# An antibody Fv against a Flavobacterium PH domain-containing protein

A glutamate at the end of a helix, hydrogen-bonded to the backbone of an antibody loop, was the landmark of this site on a PH domain-containing protein from Flavobacterium. The structures described here were computed, and every effect rests on how a structure prediction model scored the interface, with nothing measured.

Target sequence, possibly one domain of the protein: MNYSENHIFTYIVEFRGGTYCTQVHAENVEASISKWLDNIKKEKNEIMFLGDKTIHALECQINSPIYPPTQLDRLKNIWFLSLNSKSGSFSINIVKTSNS

Starting Fv: VH: QVQLVQSGAEVKKPGASVKVSCKAFGYTFTKYPVHWVRQAPGQGLEWVGWIVGKLASPRYAQKFQGRVTMTRDTSISTAYMELSRLRSDDTAVYYCARIYVSDDDFSESWGQGTMVTVSS VL: DIQMTQSPSSVSASVGDRVTIACQASQYIDDDLNWYQQRPGKAPQLLIYKASTLDSGVPSRFSGSGSGTDFTLTINSLQPEDFATYYCQQIYEIPLTFGGGTKLEIK

The two are predicted to dock like this:
Amino acid sequence: MNYSENHIFTYIVEFRGGTYCTQVHAENVEASISKWLDNIKKEKNEIMFLGDKTIHALECQINSPIYPPTQLDRLKNIWFLSLNSKSGSFSINIVKTSNS
Amino acid sequence: QVQLVQSGAEVKKPGASVKVSCKAFGYTFTKYPVHWVRQAPGQGLEWVGWIVGKLASPRYAQKFQGRVTMTRDTSISTAYMELSRLRSDDTAVYYCARIYVSDDDFSESWGQGTMVTVSS
Amino acid sequence: DIQMTQSPSSVSASVGDRVTIACQASQYIDDDLNWYQQRPGKAPQLLIYKASTLDSGVPSRFSGSGSGTDFTLTINSLQPEDFATYYCQQIYEIPLTFGGGTKLEIK
Repeated sequence: MNYSENHIFTYIVEFRGGTYCTQVHAENVEASISKWLDNIKKEKNEIMFLGDKTIHALECQINSPIYPPTQLDRLKNIWFLSLNSKSGSFSINIVKTSNS
Repeated sequence: QVQLVQSGAEVKKPGASVKVSCKAFGYTFTKYPVHWVRQAPGQGLEWVGWIVGKLASPRYAQKFQGRVTMTRDTSISTAYMELSRLRSDDTAVYYCARIYVSDDDFSESWGQGTMVTVSS
Repeated sequence: DIQMTQSPSSVSASVGDRVTIACQASQYIDDDLNWYQQRPGKAPQLLIYKASTLDSGVPSRFSGSGSGTDFTLTINSLQPEDFATYYCQQIYEIPLTFGGGTKLEIK
């Protein structure tokens, strides 16, 4: 198996007035999205307003053909992604974070 | 079965600080946020802020930003609110509350309240 | 932040009366609204959550309605124990904001 660099991606997520931060390890920003969702599933009770229906809606969006995270204009190593549910929108800023 | 027990009443002079404690029983303390709400005598309820565990940053209402700090000690299942540079209009009952909201569920438990009196 | 406007600020009524209290949100909040009753010297007690669902043990004379921005708490056939202050609270987003309260007084 070829290991490419395993990078740290910091997720800064706004949902219904809460700010939620976590870090995941992934090959690239696209691969990091499912890792992020796995993390918030583990800690779902810390996220106000989150429930199983909302998590399912996020899974569906992540697993279907969707827009990739959008790199912010004139910035390096930062992307934006918006995911939607009946409970509200997730506004997500993703930053590639140095290991050292 | 869920119970929140707060520290006793405090009398403070202007310029001092106060630290109110809120000990939790009957649930997994580290899994849920703690909210703080205050009520000045004869006035309405005012959200002060909240503290969350691993994922969330604490957030404070704008009027308290820079004067309030919320912390927790998970080893004794206790949340704290510290308010500094006290003024007479900080005189209020301060409540801690466990508030849980999801797609289909709502539950809440309130502490008994802690009276903080600020007078010269 | 979502501002909650509650009216009236006070109401005088007699035992047996029907009372209606209104609450308006500054933006759409779906049905994410709670109603609380507070007696003097006590913590607020939940009456209704999600606009219309009575909390366990709450008498059926209490009812809530509304969605979007306009909400109503109705108390049918007032009882002596209903004279208290009532607050709405939005649970749509952080910070969880409250209405200014409605004091229900005996006439």

Residues are numbered sequentially along each chain, not by an antibody scheme. In the starting design, CDR-H2 met that glutamate, target Glu46, and the strand carrying target Tyr20 and Cys21. CDR-H1 reached target Glu43 and Asn45, CDR-H3 ran along the stretch from target Met48 to Thr54, and the light chain gathered around target Arg16. Each mutant was made from the best design so far and compared with it.

## CDR-L3 and CDR-H1 on either side of the Met48 loop

Light-chain Ile91→Leu was predicted to be tolerated, with no gain. Either side chain at this CDR-L3 position only grazed target Arg16 and Phe49. Elsewhere, heavy-chain Asp103 and Asp104 lost polar contacts with target Lys53, and Asp104 approached the like charge of target Asp52, at no evident cost. Ile91 stayed.

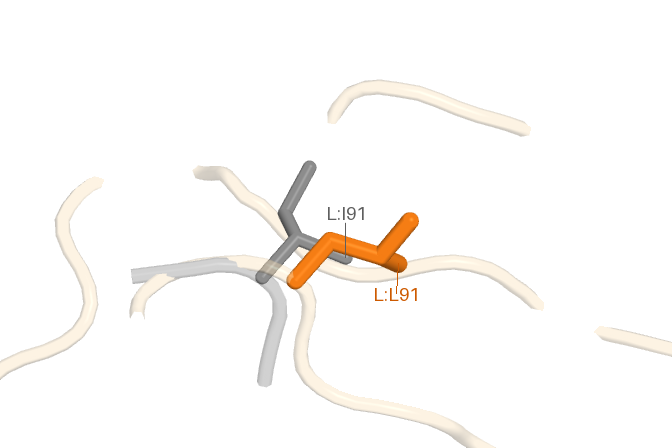
Light-chain Ile91→Leu, with the old side chain gray and the new one orange; target residues, blue in close-ups, are too distant to appear here. Each close-up shows one of several predicted models, with close polar atoms joined by dashes; the discussion ignores those that don't recur across predictions.

Heavy-chain Pro33→Val raised predicted affinity and was carried forward. In CDR-H1, proline had rested against target Met48, whereas valine lay against Glu46. CDR-H2 also engaged more fully: heavy-chain Ala56 gained packing and a backbone hydrogen bond with target Glu46, and heavy-chain Ser57 met target Thr19. Replacing the rigid ring with a small branched side chain may have let both loops settle around the glutamate.

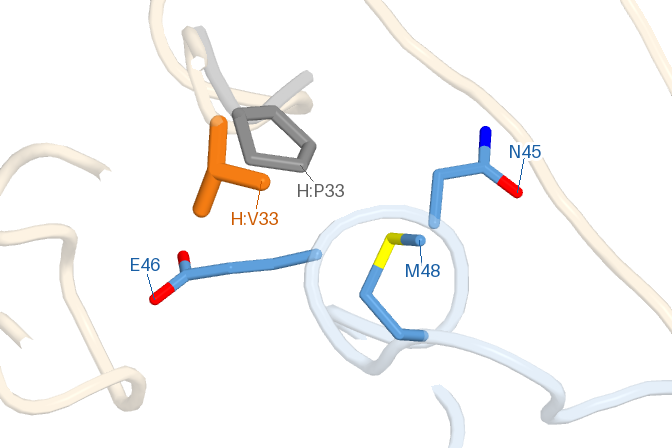
Heavy-chain Pro33→Val with target Asn45, Glu46 and Met48.

## The surroundings of target Glu46 and Tyr20

The heavy-chain Gly53→Ala mutant was inferior by the score and was set aside. Glycine in CDR-H2 had scarcely reached target Glu46; alanine pressed against it, as did heavy-chain Leu55. These added contacts do not explain the decline, although the loop as it then stood may have accommodated a methyl group poorly.

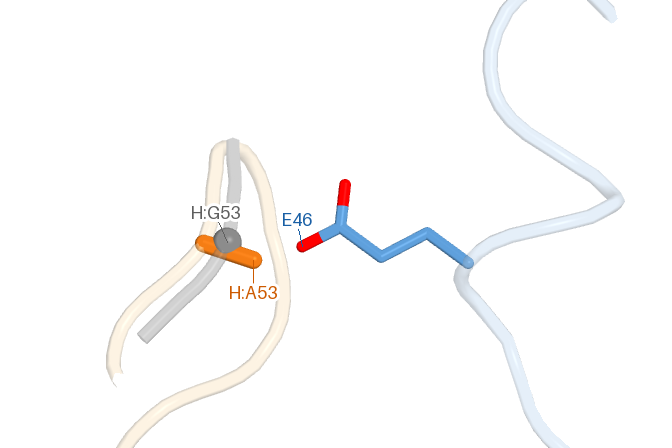
Heavy-chain Gly53→Ala beside target Glu46.

Light-chain Ile94→Gln was predicted to be damaging. Glutamine kept the main-chain hydrogen bond from CDR-L3 to target Arg16 and added a hydrogen bond to target Tyr20, but gave up isoleucine's contact with Phe49. Heavy-chain Trp50 also parted from target Tyr20 and Met48, and heavy-chain His35 from Met48. Despite some gains elsewhere, a polar amide probably unsettled this nonpolar cluster, and isoleucine was retained.

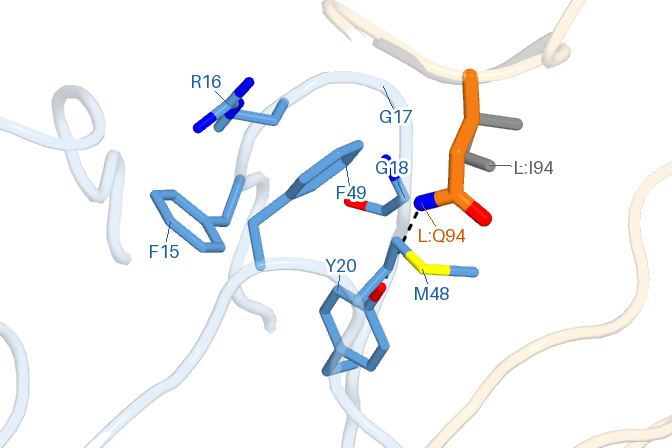
Light-chain Ile94→Gln among target residues including Arg16, Gly17, Tyr20, Met48 and Phe49.

With heavy-chain Ala56→Gly, predicted affinity was lower. Alanine had fitted against target Tyr20 and Glu46 while its backbone hydrogen-bonded to the glutamate. Glycine made only glancing contact with target Thr19 and Tyr20. The methyl group likely both filled space and steadied CDR-H2, so that removing it cost a backbone interaction too. Ala56 remained.

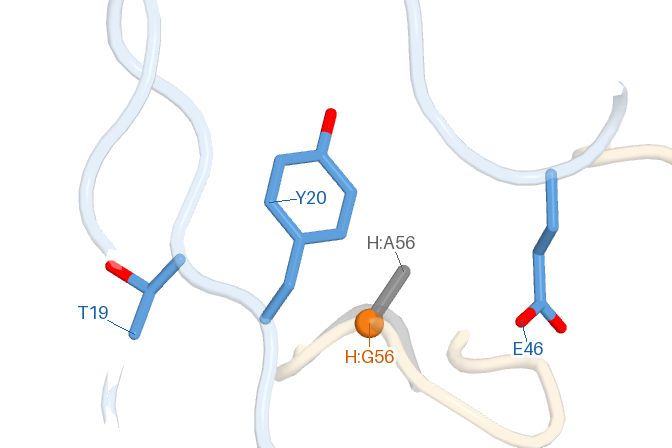
Heavy-chain Ala56→Gly with target Thr19, Tyr20 and Glu46.

## Along the stretch from target Met48 to Gly51

Heavy-chain His35→Ala was inferior by the score and was dropped. Histidine, at the end of CDR-H1, had touched target Met48, which the shorter alanine could not hold. Heavy-chain Lys31 also lost its bonds to target Lys42, Glu43 and Glu46. New contacts with Glu46, including a salt bridge from heavy-chain Arg72, did not compensate, suggesting that histidine helped position the whole loop.

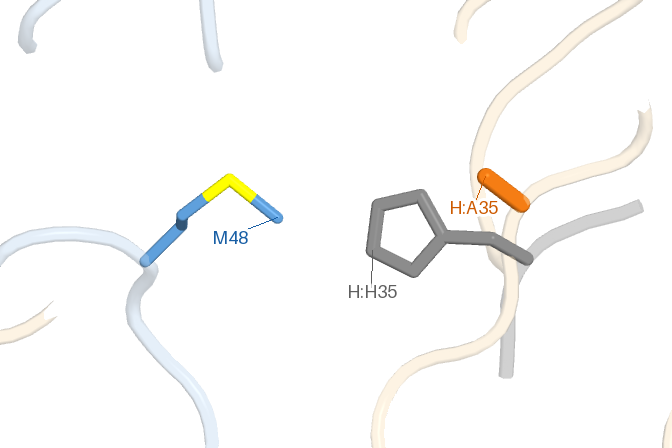
Heavy-chain His35→Ala near target Met48.

Heavy-chain Ser102→Thr left predicted affinity about the same. Serine in CDR-H3 had skimmed target Phe49, Leu50 and Gly51, and threonine's extra methyl came with firmer contact at Leu50 and Gly51. Its neighbour, heavy-chain Asp103, lost a hydrogen bond to the backbone of target Asp52 and its packing with Lys53. Gain and loss may have cancelled, and serine stayed.

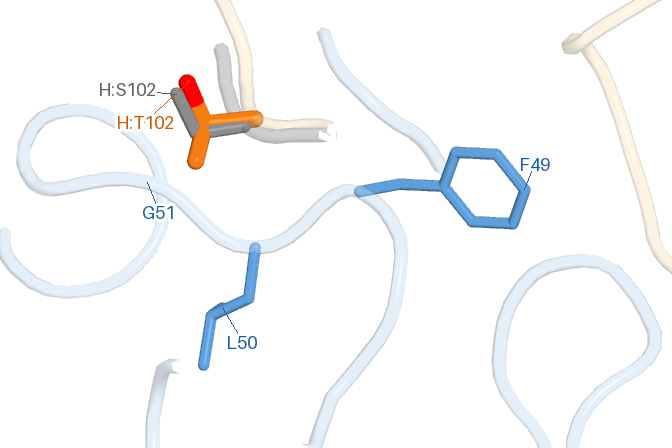
Heavy-chain Ser102→Thr alongside target Phe49, Leu50 and Gly51.

## The target strand and the CDR3 contacts

A mutant combining heavy-chain Leu55→Arg/Val101→Ile with light-chain Ile91→Val/Ile94→Leu was predicted to be damaging. In CDR-H2, Arg55 formed a salt bridge with target Glu43 and a hydrogen bond with Thr22, but surrendered leucine's packing against Tyr20 and Ile47. Heavy-chain Ile101 reproduced valine's contacts, light-chain Val91 gained a backbone hydrogen bond to target Arg16, and light-chain Leu94 lost touch with target Met48. Heavy-chain Lys31 also released the target helix. Putting a charge in leucine's largely nonpolar seat is a plausible cause, but no edit was isolated, and none was kept.

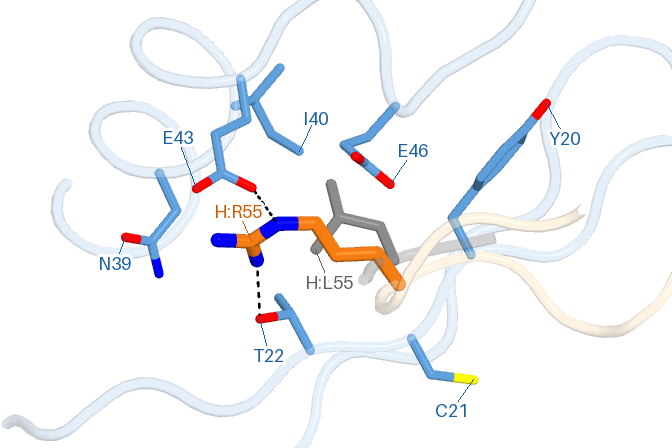
Heavy-chain Leu55→Arg with target residues including Tyr20, Cys21, Thr22, Ile40, Glu43 and Glu46.

Heavy-chain Ser57→Gln was predicted to be tolerated but was not adopted. Both residues lay against target Thr19 and paired with it backbone to backbone, and glutamine also reached Cys21. What mattered at this CDR-H2 position was probably the main-chain pairing, which either residue could supply.

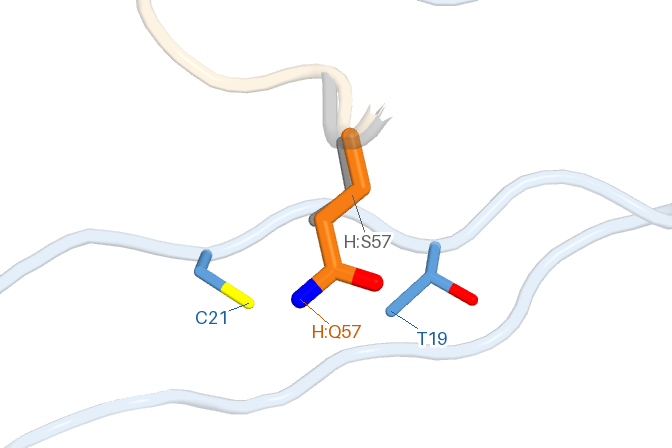
Heavy-chain Ser57→Gln beside target Thr19 and Cys21.

Heavy-chain Asp103→Met lowered predicted affinity. Aspartate in CDR-H3 had packed against target Gly51 and Lys53 and hydrogen-bonded to the backbone of Asp52, Lys53 and Thr54, as well as to the Thr54 side chain. Methionine exchanged all this for contact with target Lys86. A carboxylate suits the exposed backbone NH groups at the start of a helix, so the loss of such a cap is the likely explanation. Aspartate was retained.

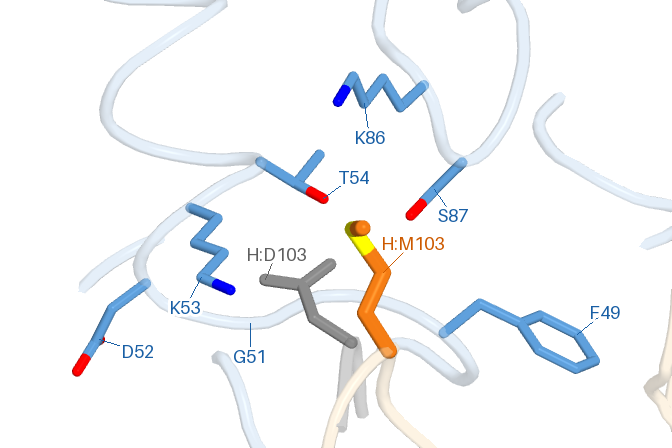
Heavy-chain Asp103→Met with target residues including Gly51, Asp52, Lys53, Thr54 and Lys86.

## CDR-H2 and neighbouring CDR-L3

Heavy-chain Val52→Gly was predicted to be advantageous, and it joined Val33 in the best design so far. Valine had made no consistent contact with the target, and glycine only brushed Glu46. Next door, however, the backbone of heavy-chain Gly53 gained a hydrogen bond to that glutamate, while farther off heavy-chain Asp103 gained one to target Ser87. Removing the side chain apparently gave CDR-H2 the room or flexibility to close around Glu46.

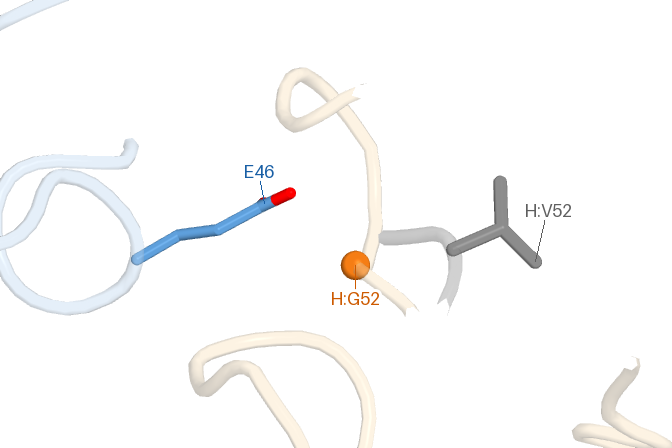
Heavy-chain Val52→Gly near target Glu46.

Light-chain Ile94→Gln, retried on this new background, was inferior by the score and was discarded. Glutamine preserved the main-chain bond to target Arg16 and the contact with Gly17, but touched Met48 in place of Phe49. Heavy-chain Trp50 lost contact with target Gly18. Both glutamine mutants thus disturbed Trp50 and shed the Phe49 contact, consistent with a preference for a nonpolar residue here.

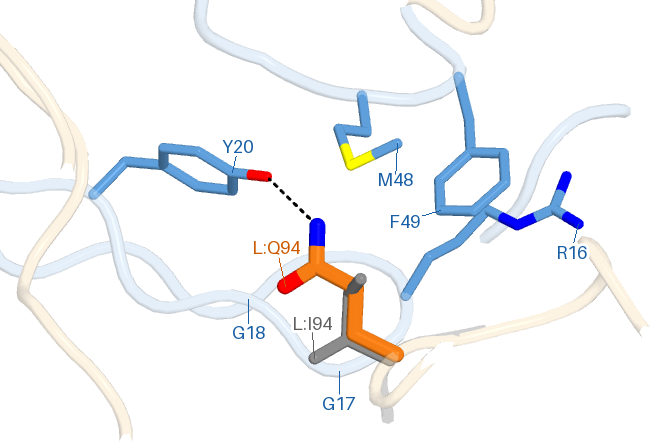
Light-chain Ile94→Gln with target Arg16, Gly17, Gly18, Tyr20, Met48 and Phe49.

## CDR-H3, CDR-H1 and the charged rim

After heavy-chain Asp105→Tyr, predicted affinity was essentially unchanged. Neither residue at this CDR-H3 position held a lasting contact with the target, which may be why so large a chemical change mattered so little. Heavy-chain Tyr100 gained a hydrogen bond to target Asn45 without evident benefit, and this mutant was not taken forward.

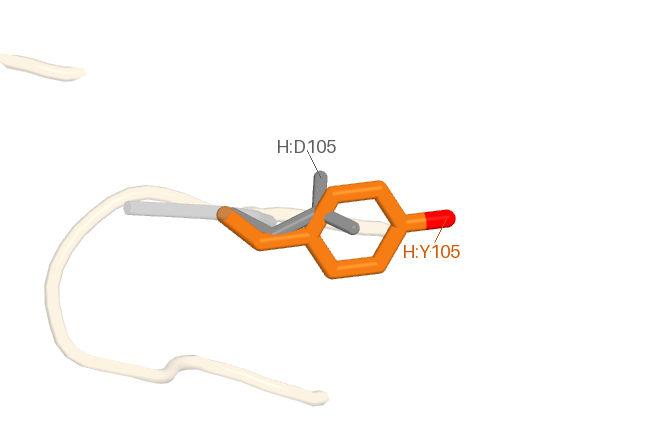
Heavy-chain Asp105→Tyr, with no target residue near enough to be drawn.

Heavy-chain Lys31→Arg was level by the score. Arginine maintained the hydrogen bond to the backbone of target Lys42 and the main-chain bond to Glu46, but lacked lysine's salt bridge with Glu43. That charge pair therefore seemed dispensable while CDR-H1 kept its hold on the target backbone. Lysine stayed.

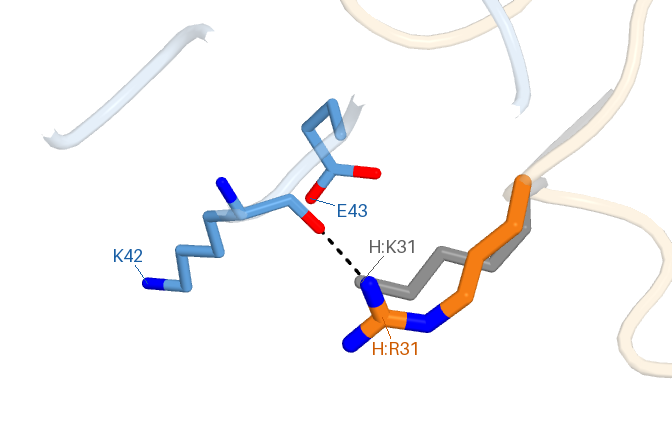
Heavy-chain Lys31→Arg beside target Lys42 and Glu43.

Heavy-chain Gly53→Ala/Val101→Gln/Asp105→Tyr together with light-chain Tyr92→His was superior by the score, and all four edits were carried forward. On the heavy chain, Ala53 preserved the backbone hydrogen bond to target Glu46, and Tyr105 remained out of steady contact. Gln101 kept valine's main-chain bond and packing with target Phe49 but left Met48. Light-chain His92 added a side-chain hydrogen bond to target Arg16 alongside the existing backbone one. Elsewhere, light-chain Ile91 met target Phe49 and heavy-chain Tyr100 bonded to target Asn45, while heavy-chain Asp103 lost bonds to target Ser87 and the Thr54 backbone.

The new bond to Arg16 may have helped, but no single edit can be credited. Tyr105 had been neutral alone, and Ala53 had been unfavourable beside Val52. Gly52 may have made room for the alanine, or the other edits may have outweighed its cost.

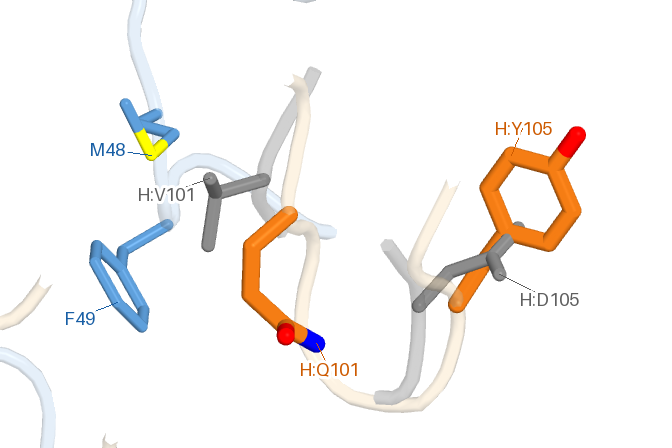
Heavy-chain Val101→Gln/Asp105→Tyr with target Met48 and Phe49.

## CDR-H2 between helix and strand

Heavy-chain Gly52→Lys was predicted to be severely damaging. Glycine had sat at the fringe of target Glu46, and lysine found no stable partner despite its complementary charge. Heavy-chain Ala53 lost its backbone hydrogen bond to Glu46, and heavy-chain Leu55 came away from target Ile47. With either valine or lysine at position 52, that backbone bond was absent, suggesting that bulk here distorted the loop. Glycine was kept.

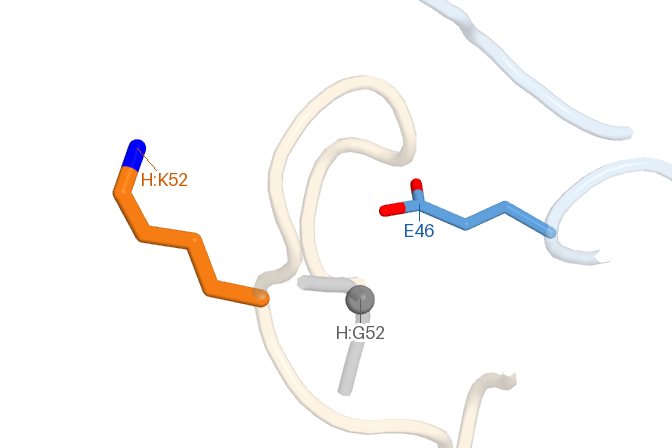
Heavy-chain Gly52→Lys near target Glu46.

Heavy-chain Leu55→Ile made little difference to predicted affinity. Isoleucine no longer reached target Ile40, but it retained the packing with Tyr20, Thr22, Glu43, Glu46 and Ile47 and the backbone bonds to Cys21 and Glu46. Small shifts around target Met48 and Phe49 accompanied it. The pocket appeared to accept either aliphatic shape, and leucine stayed.

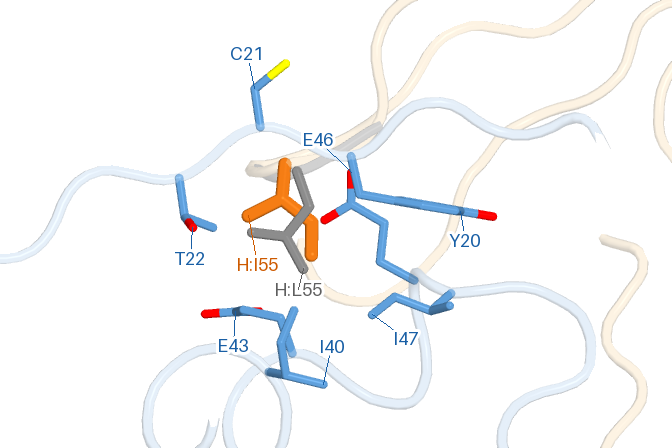
Heavy-chain Leu55→Ile among target Tyr20, Cys21, Thr22, Ile40, Glu43, Glu46 and Ile47.

## CDR-L3 at target Arg16

Light-chain Glu93→Tyr was predicted to be tolerated, without advantage. Glutamate had lain against target Arg16 without forming a salt bridge, and tyrosine did likewise while extending to Gly17. A negative charge seemed unnecessary at this position, and the edit was not adopted.

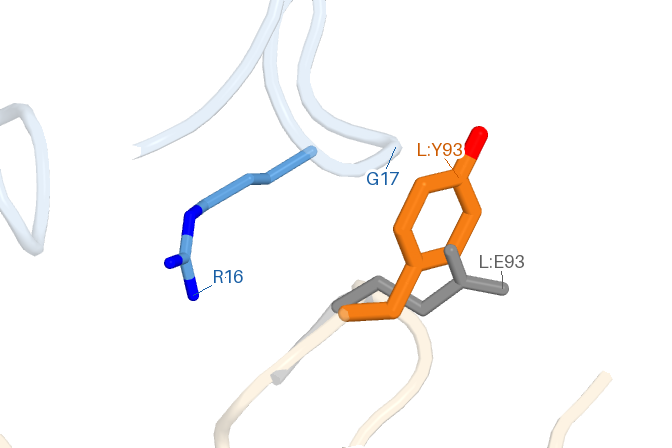
Light-chain Glu93→Tyr beside target Arg16 and Gly17.

## The whole interface

The best design overall carried heavy-chain Pro33→Val/Val52→Gly/Gly53→Ala/Val101→Gln/Asp105→Tyr and light-chain Tyr92→His. It was far superior to the starting design by the score, and its interface was modelled with confidence.

Final Fv: VH: QVQLVQSGAEVKKPGASVKVSCKAFGYTFTKYVVHWVRQAPGQGLEWVGWIGAKLASPRYAQKFQGRVTMTRDTSISTAYMELSRLRSDDTAVYYCARIYQSDDYFSESWGQGTMVTVSS VL: DIQMTQSPSSVSASVGDRVTIACQASQYIDDDLNWYQQRPGKAPQLLIYKASTLDSGVPSRFSGSGSGTDFTLTINSLQPEDFATYYCQQIHEIPLTFGGGTKLEIK

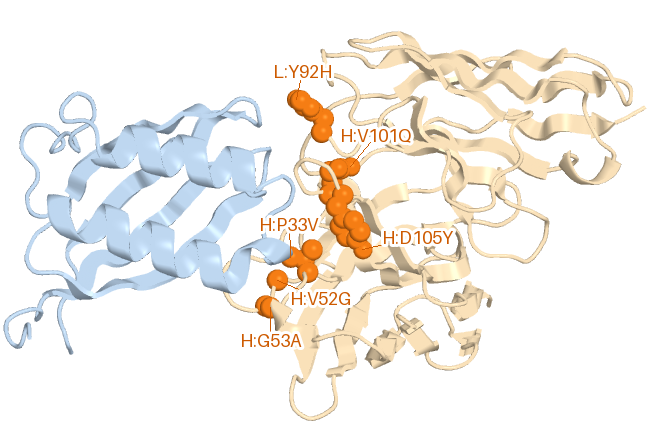
The whole final complex, with the target pale blue, the binder pale orange and the side chains that differ from the start as orange spheres.

The predictions favored a binder that wrapped target Glu46 in backbone hydrogen bonds from heavy-chain residues 53 to 56. That arrangement went with glycine at heavy-chain 52, alanine at 56 and valine at 33, plus leucine or isoleucine at 55 to fill the space between the target's strand and helix. Main-chain pairing secured the surroundings: heavy-chain 31 with target Glu46, 55 with Cys21, 57 with Thr19 and 101 with Phe49, and light-chain 94 with target Arg16.

Among the other side chains, the predictions preferred histidine at heavy-chain 35, aspartate at heavy-chain 103 against the start of a target helix, and isoleucine at light-chain 94. Light-chain Asp32 and His92 supplied polar partners for target Arg16, although neither was tested alone. Heavy-chain 31, 57, 102 and 105 and light-chain 91 and 93 accepted the single edits tried, without gain.

The clearest thing to avoid was a large side chain at heavy-chain 52. The predictions also disfavored trimming heavy-chain 35 or 56, replacing the heavy-chain 103 carboxylate with a nonpolar group, placing glutamine at light-chain 94 and, less certainly, putting a charge at heavy-chain 55.